Student: The target is protein yciN: MQTETLPIKRKQLLEKANKIIRKHDDFIQGMYADDVEQKGEVLVFKGEYFLDSYNLPTTKSTDVFNMFKHLAHILSKKYHLAD
The starting nanobody, numbered sequentially like the target, is: AVQLQASGGGFVQPGGSLRLSCAASGFTKGFLLSGWFRQAPGKEREFVSAILWDGSSTYYADSVKGRFTISRDNSKNTVYLQMNSLRAEDTATYYCARNSGYWFGLVDTPDTMDVWGQGTQVTVSS

The predicted pose of the binder on its target:
Amino acid sequence: MQTETLPIKRKQLLEKANKIIRKHDDFIQGMYADDVEQKGEVLVFKGEYFLDSYNLPTTKSTDVFNMFKHLAHILSKKYHLAD
Amino acid sequence: AVQLQASGGGFVQPGGSLRLSCAASGFTKGFLLSGWFRQAPGKEREFVSAILWDGSSTYYADSVKGRFTISRDNSKNTVYLQMNSLRAEDTATYYCARNSGYWFGLVDTPDTMDVWGQGTQVTVSS
């Protein structure tokens, strides 16, 4: 359990998340986080994840899933949302 | 609406095996992750295993690695959990769940799952 995380506002957290995304080796053009929510101790991110025209996942969707899982893992250890 | 039906639970001796199934009915839209969680009486629901929509990644709690195997059959819209070398500590109600992709969090967190099935009881006892 993370007992000492820093409060952060949504906008600042998204800026940090998108900087991580853009610098990561697995970055794909168009990949970005556009929202974040606090669910218990975990931060969960939303963003473009490249569904096809039938609303089904693609291989790019898997890449977004893995990137956002990485974001949740590292950022939840450091921050919690404070409005 | 998507509904999940978990089945395959039962009574088994230690060292035994069971195979759980989680069938989805209704329109399946955009699910990225399917998983299994379990809850023993008086304990919180805990992560067991998860699998991506295309099978490219599987995830396991440390307590089940090497004993449990998650798999999927897209033609039947079903996810399976093969449980081998069962122990008394595996006794619990097992729940299947799916994540629609709107909640890109840790795979082992129940709060990231959008759809839950009813539980199926697994009891490991001599």
């Amino acid at each position: 359990m993370q007992t000492e995380t820093l409060p952060i506002k949504r906008k600042q957290l998204l800026e940090k998340a998108n900087k991580i995304i853009r610098k990561h080796d697995d970055f794909i053009q168009g990949m970005y986080a556009d929202d974040v929510e606090q669910k218990g101790e975990v931060l969960v991110f939303k963003g473009e994840y490249f569904l096809d025209s039938y609303n089904l996942p693609t291989t790019k969707s898997t890449d977004v899933f893995n990137m956002f899982k990485h974001l949740a893992h590292i950022l939840s250890k450091k921050y919690h949302l404070a409005d | 609406a998507v509904q999940l039906q978990a089945s395959g639970g039962g009574f088994v001796q230690p060292g035994g095996s069971l195979r759980l199934s989680c069938a989805a009915s209704g329109f399946t839209k955009g699910f990225l992750l399917s998983g299994w969680f379990r809850q023993a009486p008086g304990k919180e629901r805990e992560f067991v295993s998860a699998i991506l929509w295309d099978g490219s990644s599987t995830y396991y709690a440390d307590s089940v690695k090497g004993r449990f195997t998650i798999s999927r059959d897209n033609s039947k819209n079903t996810v399976y959990l093969q449980m081998n070398s069962l122990r008394a500590e595996d006794t619990a109600t097992y729940y299947c769940a799916r994540n629609s992709g709107y909640w890109f969090g840790l795979v082992d967190t129940p709060d990231t799952m959008d759809v839950w099935g009813q539980g199926t009881q697994v009891t490991v006892s001599s």

Tutor: All structures and binding effects here are computed, not measured.

Student: What happens with Phe104Tyr and Gly105Ala in the binder's CDR3?

Tutor: The variant scores below the starting design. Phe104 makes a backbone hydrogen bond with target Phe45 and nestles among Phe45, Tyr49, Val64, Phe65 and Phe68, while binder Gly105 grazes the nearby surface. The variant has no reliable pose, so I can only infer that a hydroxyl suits this hydrophobic patch poorly, or that the added methyl lacks room.

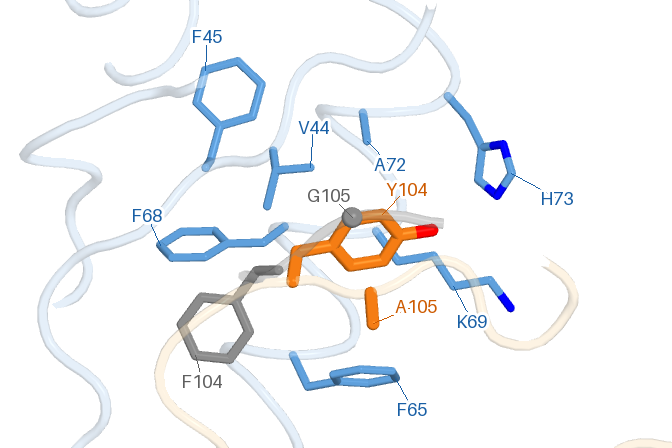
Phe104Tyr and Gly105Ala near target Phe45, Phe65 and Phe68, with old side chains gray, new ones orange and target residues blue. Only one of the repeated predictions is pictured each time, with dashes for its possible hydrogen bonds; the description keeps to bonds found in a majority of the models.

Student: What about Trp53Ser in CDR2 with Phe104Trp?

Tutor: This is expected to be a weaker binder than the start. Binder Trp53 rests on target Pro57 and Thr58 and hydrogen-bonds to Thr62. Serine probably cannot cover that surface, and tryptophan may overfill the Phe104 site, but the new contacts are too uncertain to tell.

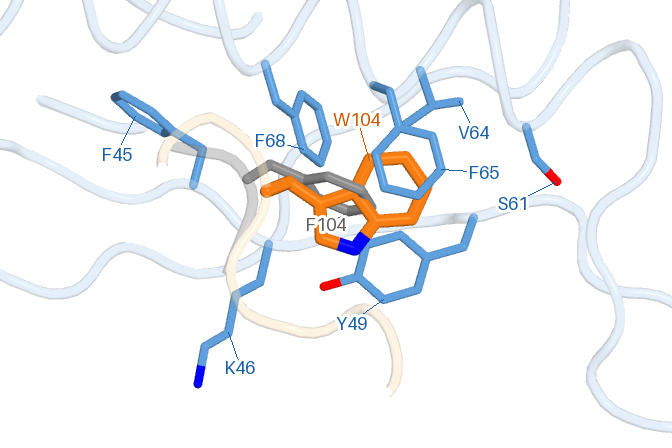
Phe104Trp among target Phe45, Tyr49, Phe65 and Phe68.

Student: And Asp111Tyr with Thr112Ala, further along CDR3?

Tutor: It scores about level with the start, which remains the running best. Binder Asp111 lies against target Lys39, and binder Thr112 brushes target Val44. Neither new residue keeps a steady contact, which suggests the old ones contribute little here.

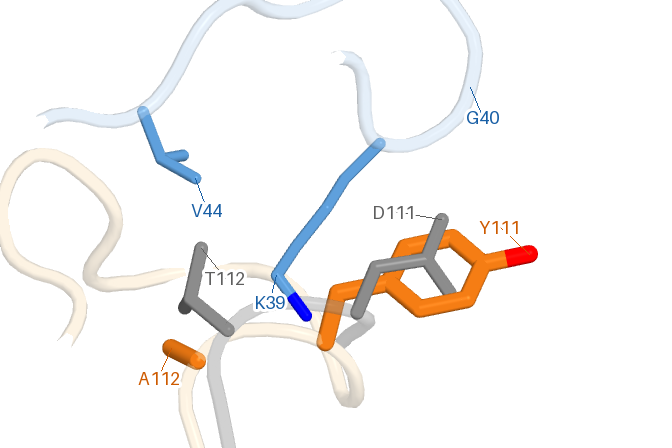
Asp111Tyr and Thr112Ala near target Lys39, Gly40 and Val44.

Student: Suppose Asp111Tyr is paired with Tyr102Gly.

Tutor: That is favored by the calculation and becomes the running best. Binder Tyr102 only skims target Phe45, Lys46 and Tyr49, whereas the glycine backbone hydrogen-bonds to Tyr49. Binder Tyr111 now lies across target Lys39, Gly40 and Val42. In exchange, binder Leu32 loses target Tyr49, and binder Trp53 loses target Thr58 and Thr62. Glycine's flexibility may let the loop settle differently, though neither replacement is tested alone.

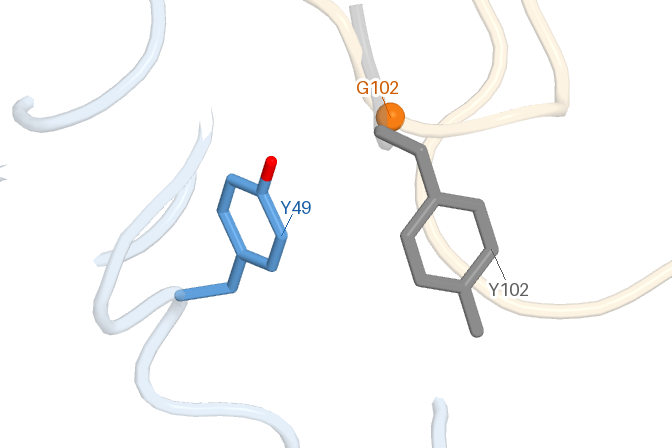
Tyr102Gly beside target Tyr49.

Student: From there, what do Thr109Ser and Thr112Pro do?

Tutor: They are predicted to destabilize the complex greatly. Binder Thr109 has no lasting contact and Thr112 only brushes target Val44, so lost contacts hardly explain it. Proline restricts the backbone and might distort CDR3, but there is no dependable pose to confirm that.

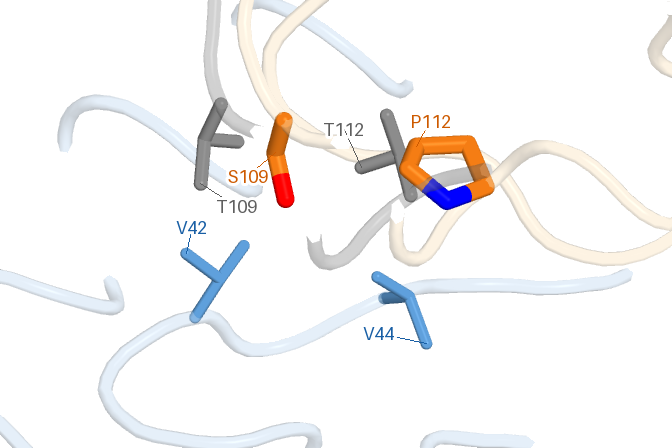
Thr109Ser and Thr112Pro near target Val42 and Val44.

Student: How about Thr109Ser with Gly102Tyr?

Tutor: The score is essentially unchanged, so the running best stays. The restored tyrosine gives up the backbone bond to target Tyr49, while binder Trp53 regains target Thr58 and Thr62, and these shifts may cancel. Binder Ser109 lightly touches target Val42. It seems tolerated, which points toward proline as the trouble in the previous variant.

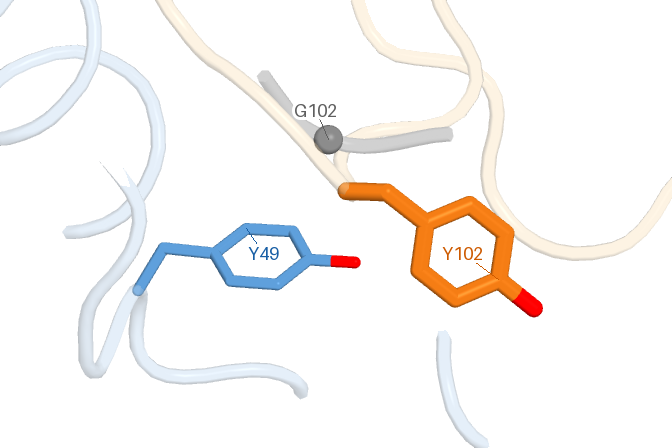
Gly102Tyr beside target Tyr49.

Student: And Gly102Tyr with Gly105Glu?

Tutor: This scores far below the running best. Binder Gly105 sits close to target Leu43, Val44, Phe68, Lys69 and Ala72, where a strand meets a helix. The variant cannot be placed with confidence. Since Tyr102 appears tolerable, glutamate is the likelier cause: there may be no room for a long, charged side chain, even with a lysine nearby.

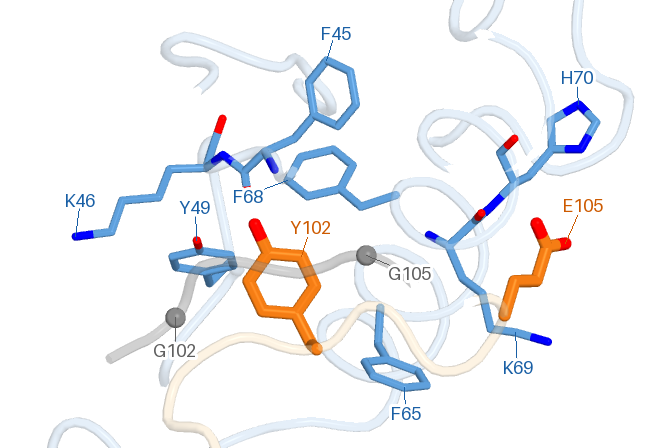
Gly102Tyr and Gly105Glu laid onto the earlier design's pose, near target Tyr49, Phe68 and Lys69.

Student: What of Phe31Gln in CDR1, with Gly105Ser and Thr112Tyr?

Tutor: The calculation strongly disfavors them. The original residues make only glancing contacts, Phe31 with target Pro57, and no trustworthy pose emerges afterward. Even serine may crowd position 105, but the other replacements could equally disturb the binder's loops.

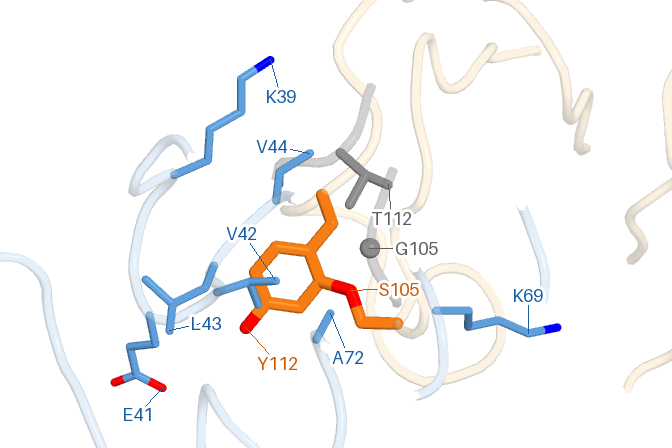
Gly105Ser and Thr112Tyr near target Val42, Val44, Lys69 and Ala72.

Student: How do Gly30Gln, Leu52Ser and Phe104Tyr fare?

Tutor: The variant is expected to be a much weaker binder. In the running best, the Gly30 backbone bonds to that of target Asn55, and binder Leu52 and Phe104 both press against target Phe65. Its own pose is uncertain. Plausibly, more polar residues cover Phe65 poorly, and glutamine may resist a backbone shape that glycine adopts easily.

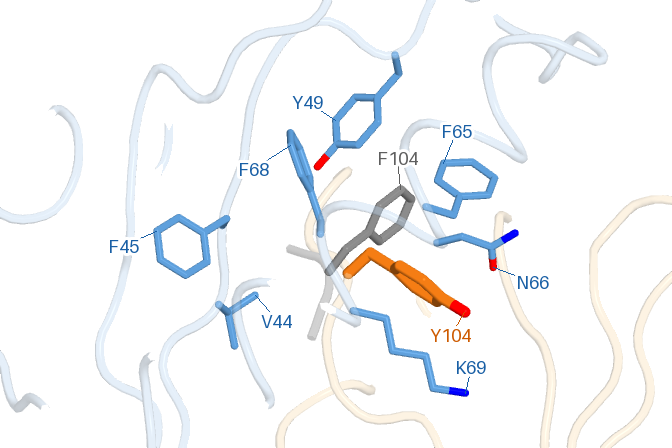
Phe104Tyr among target Phe45, Tyr49, Phe65 and Phe68.

Student: What about Trp103His and Tyr111Gln?

Tutor: That pair is inferior by the score. Binder Trp103 spreads over the target's strands, touching Asp35, Val36, Glu37, Lys39, Val44, Phe45 and Lys46, while histidine reaches only Lys46. Binder Gln111 keeps target Lys39 but not Gly40 or Val42. Binder Gly102 also loses its bond to target Tyr49, though binder Trp53 recovers its bond to target Thr62. Reduced coverage of the strands is the likely cost.

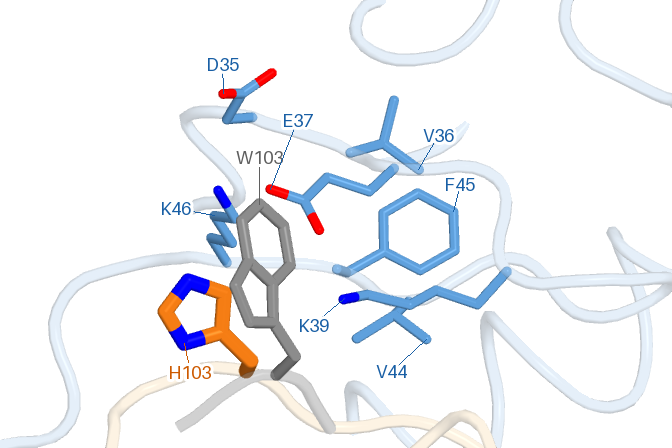
Trp103His against target Asp35, Glu37, Val44 and Lys46.

Student: And Phe31Arg, Leu52Ser and Thr112Phe?

Tutor: They score far below the running best. Of the residues replaced, only Leu52 makes a substantial contact, with target Phe65, and a small polar serine would probably lose it. With no credible pose and other replacements alongside, that remains a suspicion.

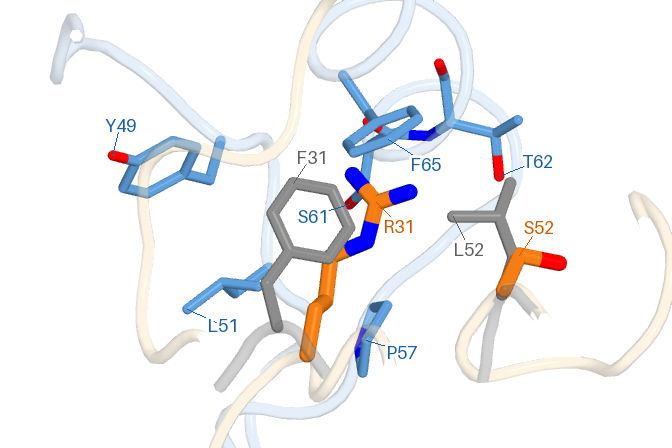
Phe31Arg and Leu52Ser laid onto the earlier design's pose, near target Pro57, Thr62 and Phe65.

Student: What comes of Thr109Ser, Met113Tyr and Asp114Ala?

Tutor: This variant is far superior by the score and becomes the running best. Direct contacts do not explain it: binder Ser109 just grazes target Val42, and positions 113 and 114 have no stable contact before or after. Elsewhere, binder Gly30 gains a backbone bond to target Tyr49, and binder Leu32 and Trp53 return to target Tyr49 and Thr58, respectively. Binder Gly102 now bonds to target Gly47 instead of Tyr49, and binder Trp103 leaves target Lys39. Changes near the base of CDR3 may reseat the loops, but no single replacement can take the credit.

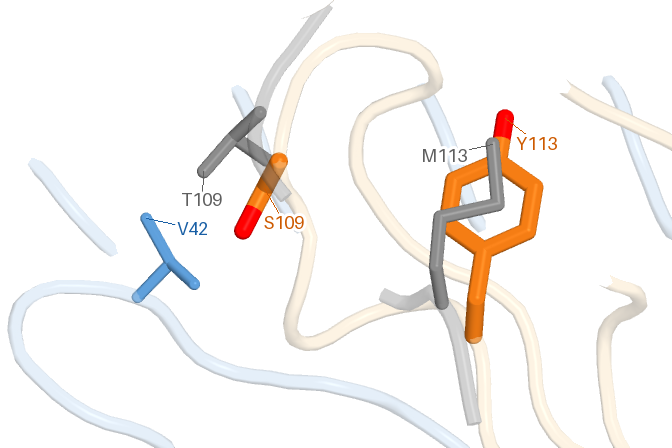
Thr109Ser and Met113Tyr, with target Val42.

Student: On that design, what do Leu52Phe, Gly102Phe and Trp103Tyr do?

Tutor: They are predicted to destabilize the complex severely. They alter binder Leu52 on target Phe65, binder Gly102 at target Gly47, and binder Trp103 across the strands. No convincing pose results. The phenylalanines may be too bulky, while tyrosine offers less surface than tryptophan.

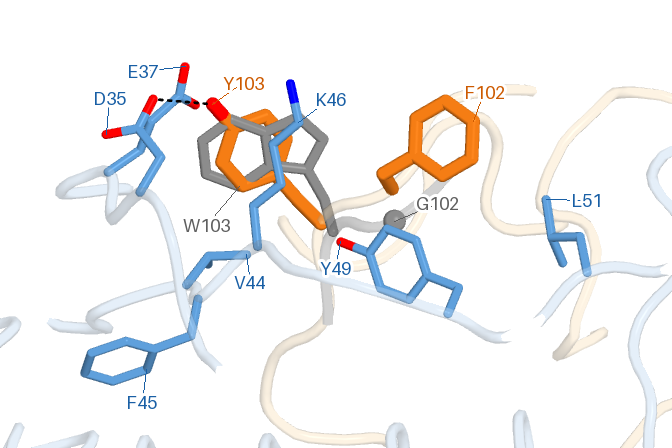
Gly102Phe and Trp103Tyr near target Glu37, Lys46 and Tyr49.

Student: How about Tyr59Asp in CDR2 with Gly102Arg?

Tutor: The pair is disfavored by the calculation. Binder Arg102 keeps the backbone bond to target Gly47, lies against Lys46 and Tyr49, and forms a salt bridge with Asp34. Binder Leu52 and Asp54 also pick up target Thr62. However, the arginine brings positive charge close to target Lys46, and binder Asp59 loses the tyrosine's contact with target Phe65. Those costs apparently outweigh the added contacts.

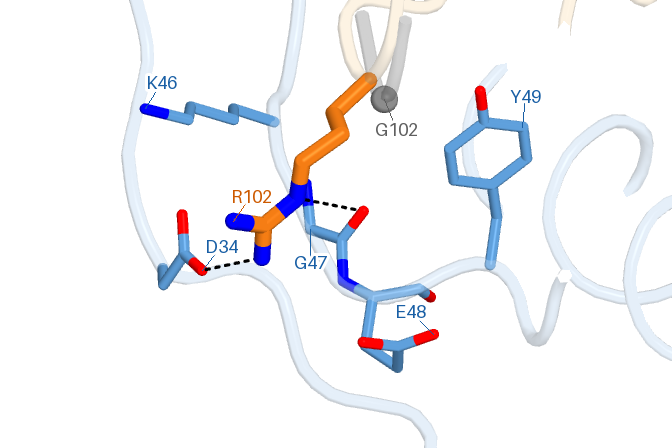
Gly102Arg near target Asp34, Lys46, Gly47 and Tyr49.

Student: And Lys29Gly in CDR1 with Gly102Leu?

Tutor: That is expected to be a far weaker binder. Binder Lys29 leans on target Asn55, which glycine scarcely reaches. Binder Leu102 meets target Tyr49 and Leu51, with its backbone bond moving from Gly47 to Tyr49. Meanwhile, binder Gly30, Leu32 and Phe104 lose target Tyr49, Ser61 and Val64, respectively. The new hydrophobic contact may come at the expense of the surrounding fit.

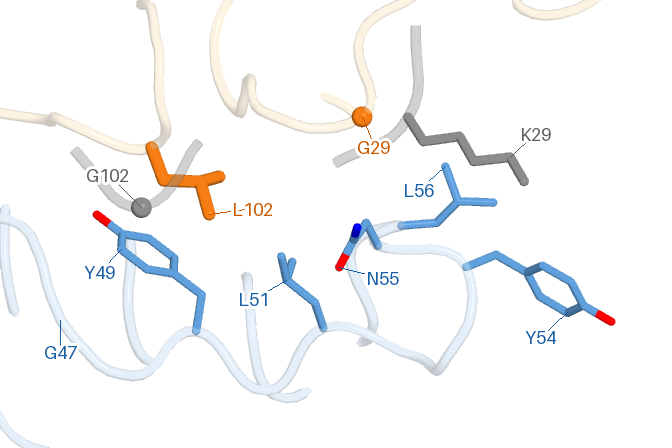
Lys29Gly and Gly102Leu near target Tyr49, Leu51 and Asn55.

Student: What happens with Leu32Val, Tyr59Asp and Phe104Lys?

Tutor: The variant is far inferior by the score. Binder Leu32 covers target Tyr49, Pro57 and Ser61, while binder Tyr59 and Phe104 both meet target Phe65. The new pose is unresolved, but shortening the leucine and swapping aromatic rings for charges would probably suit this hydrophobic surface badly.

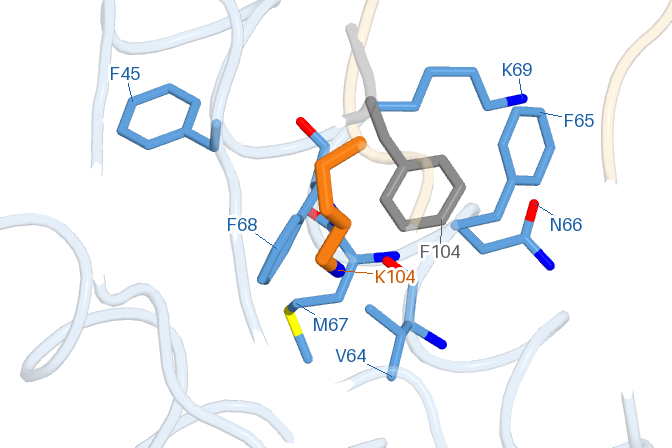
Phe104Lys laid onto the earlier design's pose, among target Phe45, Phe65 and Phe68.

Student: What about Gly30Tyr, Phe104Trp and Gly105Asp?

Tutor: These are heavily disfavored by the calculation. The backbone of binder Gly30 bonds to target Tyr49 and Asn55, and binder Phe104 and Gly105 lie between the target's strand and helix. Each replacement adds bulk where the chains are close, so crowding is a reasonable guess, though no firm pose supports it.

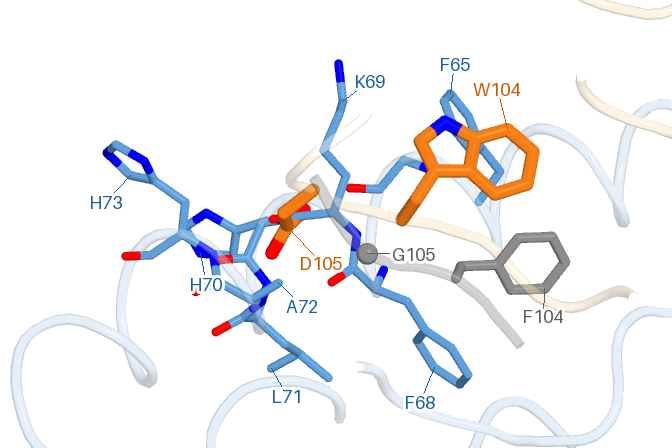
Phe104Trp and Gly105Asp laid onto the earlier design's pose, near target Phe65, Phe68, Lys69 and Ala72.

Student: And Lys29Leu, Gly102Tyr and Tyr111Asp?

Tutor: They score far below the running best. Binder residue 29 shifts from target Asn55 to Leu56, binder residue 102 trades target Gly47 for Tyr49, and binder Asp111 still meets target Lys39. Binder Tyr59 and Val107 gain target Lys69, but binder Gly30 and Leu32 lose target Tyr49, and binder Trp53 loses target Thr58. Tyr102, tolerated earlier, may compete with CDR1 in this design, although the other replacements could also be responsible.

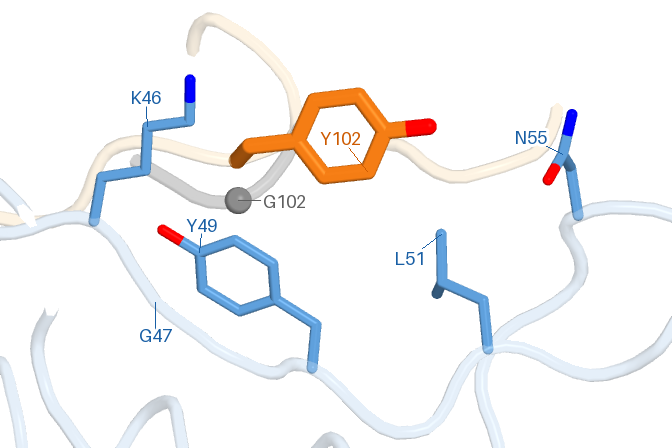
Gly102Tyr near target Gly47, Tyr49 and Leu51.

Student: Which design is best overall?

Tutor: The one carrying Tyr102Gly, Thr109Ser, Asp111Tyr, Met113Tyr and Asp114Ala. It scores far above the start, and its interface is predicted with moderate confidence.
Its sequence is: AVQLQASGGGFVQPGGSLRLSCAASGFTKGFLLSGWFRQAPGKEREFVSAILWDGSSTYYADSVKGRFTISRDNSKNTVYLQMNSLRAEDTATYYCARNSGGWFGLVDSPYTYAVWGQGTQVTVSS

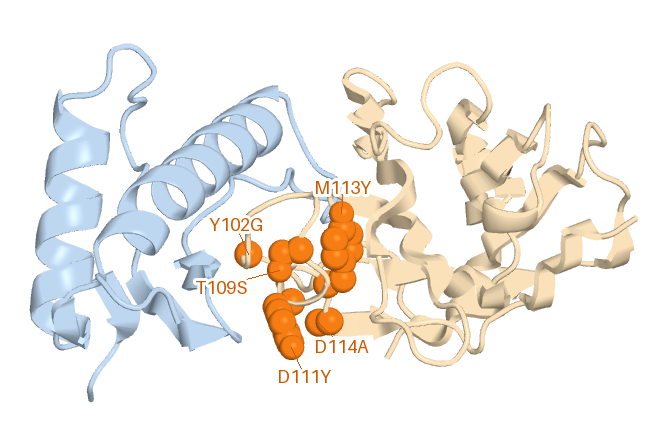
The whole final complex, with the target pale blue, the binder pale orange and side chains that differ from the start as orange spheres.

Student: So what does this target want from a binder?

Tutor: The predictions favor a hydrophobic center framed by backbone hydrogen bonds. Binder Phe104 sits among target Tyr49, Val64, Phe65 and Phe68, and the broad ring of binder Trp103 covers the strands. The binder's Leu33, Leu52, Tyr59 and Val107 supply nonpolar surface around target Phe65, while binder Leu32 and Trp53 cover target Pro57. At the edges, binder Lys29 and Tyr111 meet target Asn55 and Lys39.

They also favor glycine at binder positions 30 and 105 and, in the final design, at 102, along with the combination of Ser109, Tyr113 and Ala114, which seems to act indirectly. They disfavor variants that put polar or charged groups against Phe65, swap out Phe104, shrink Trp103, add a side chain at 105, or place proline or an aromatic ring at 112. Because the replacements come in groups, each of these preferences is an inference.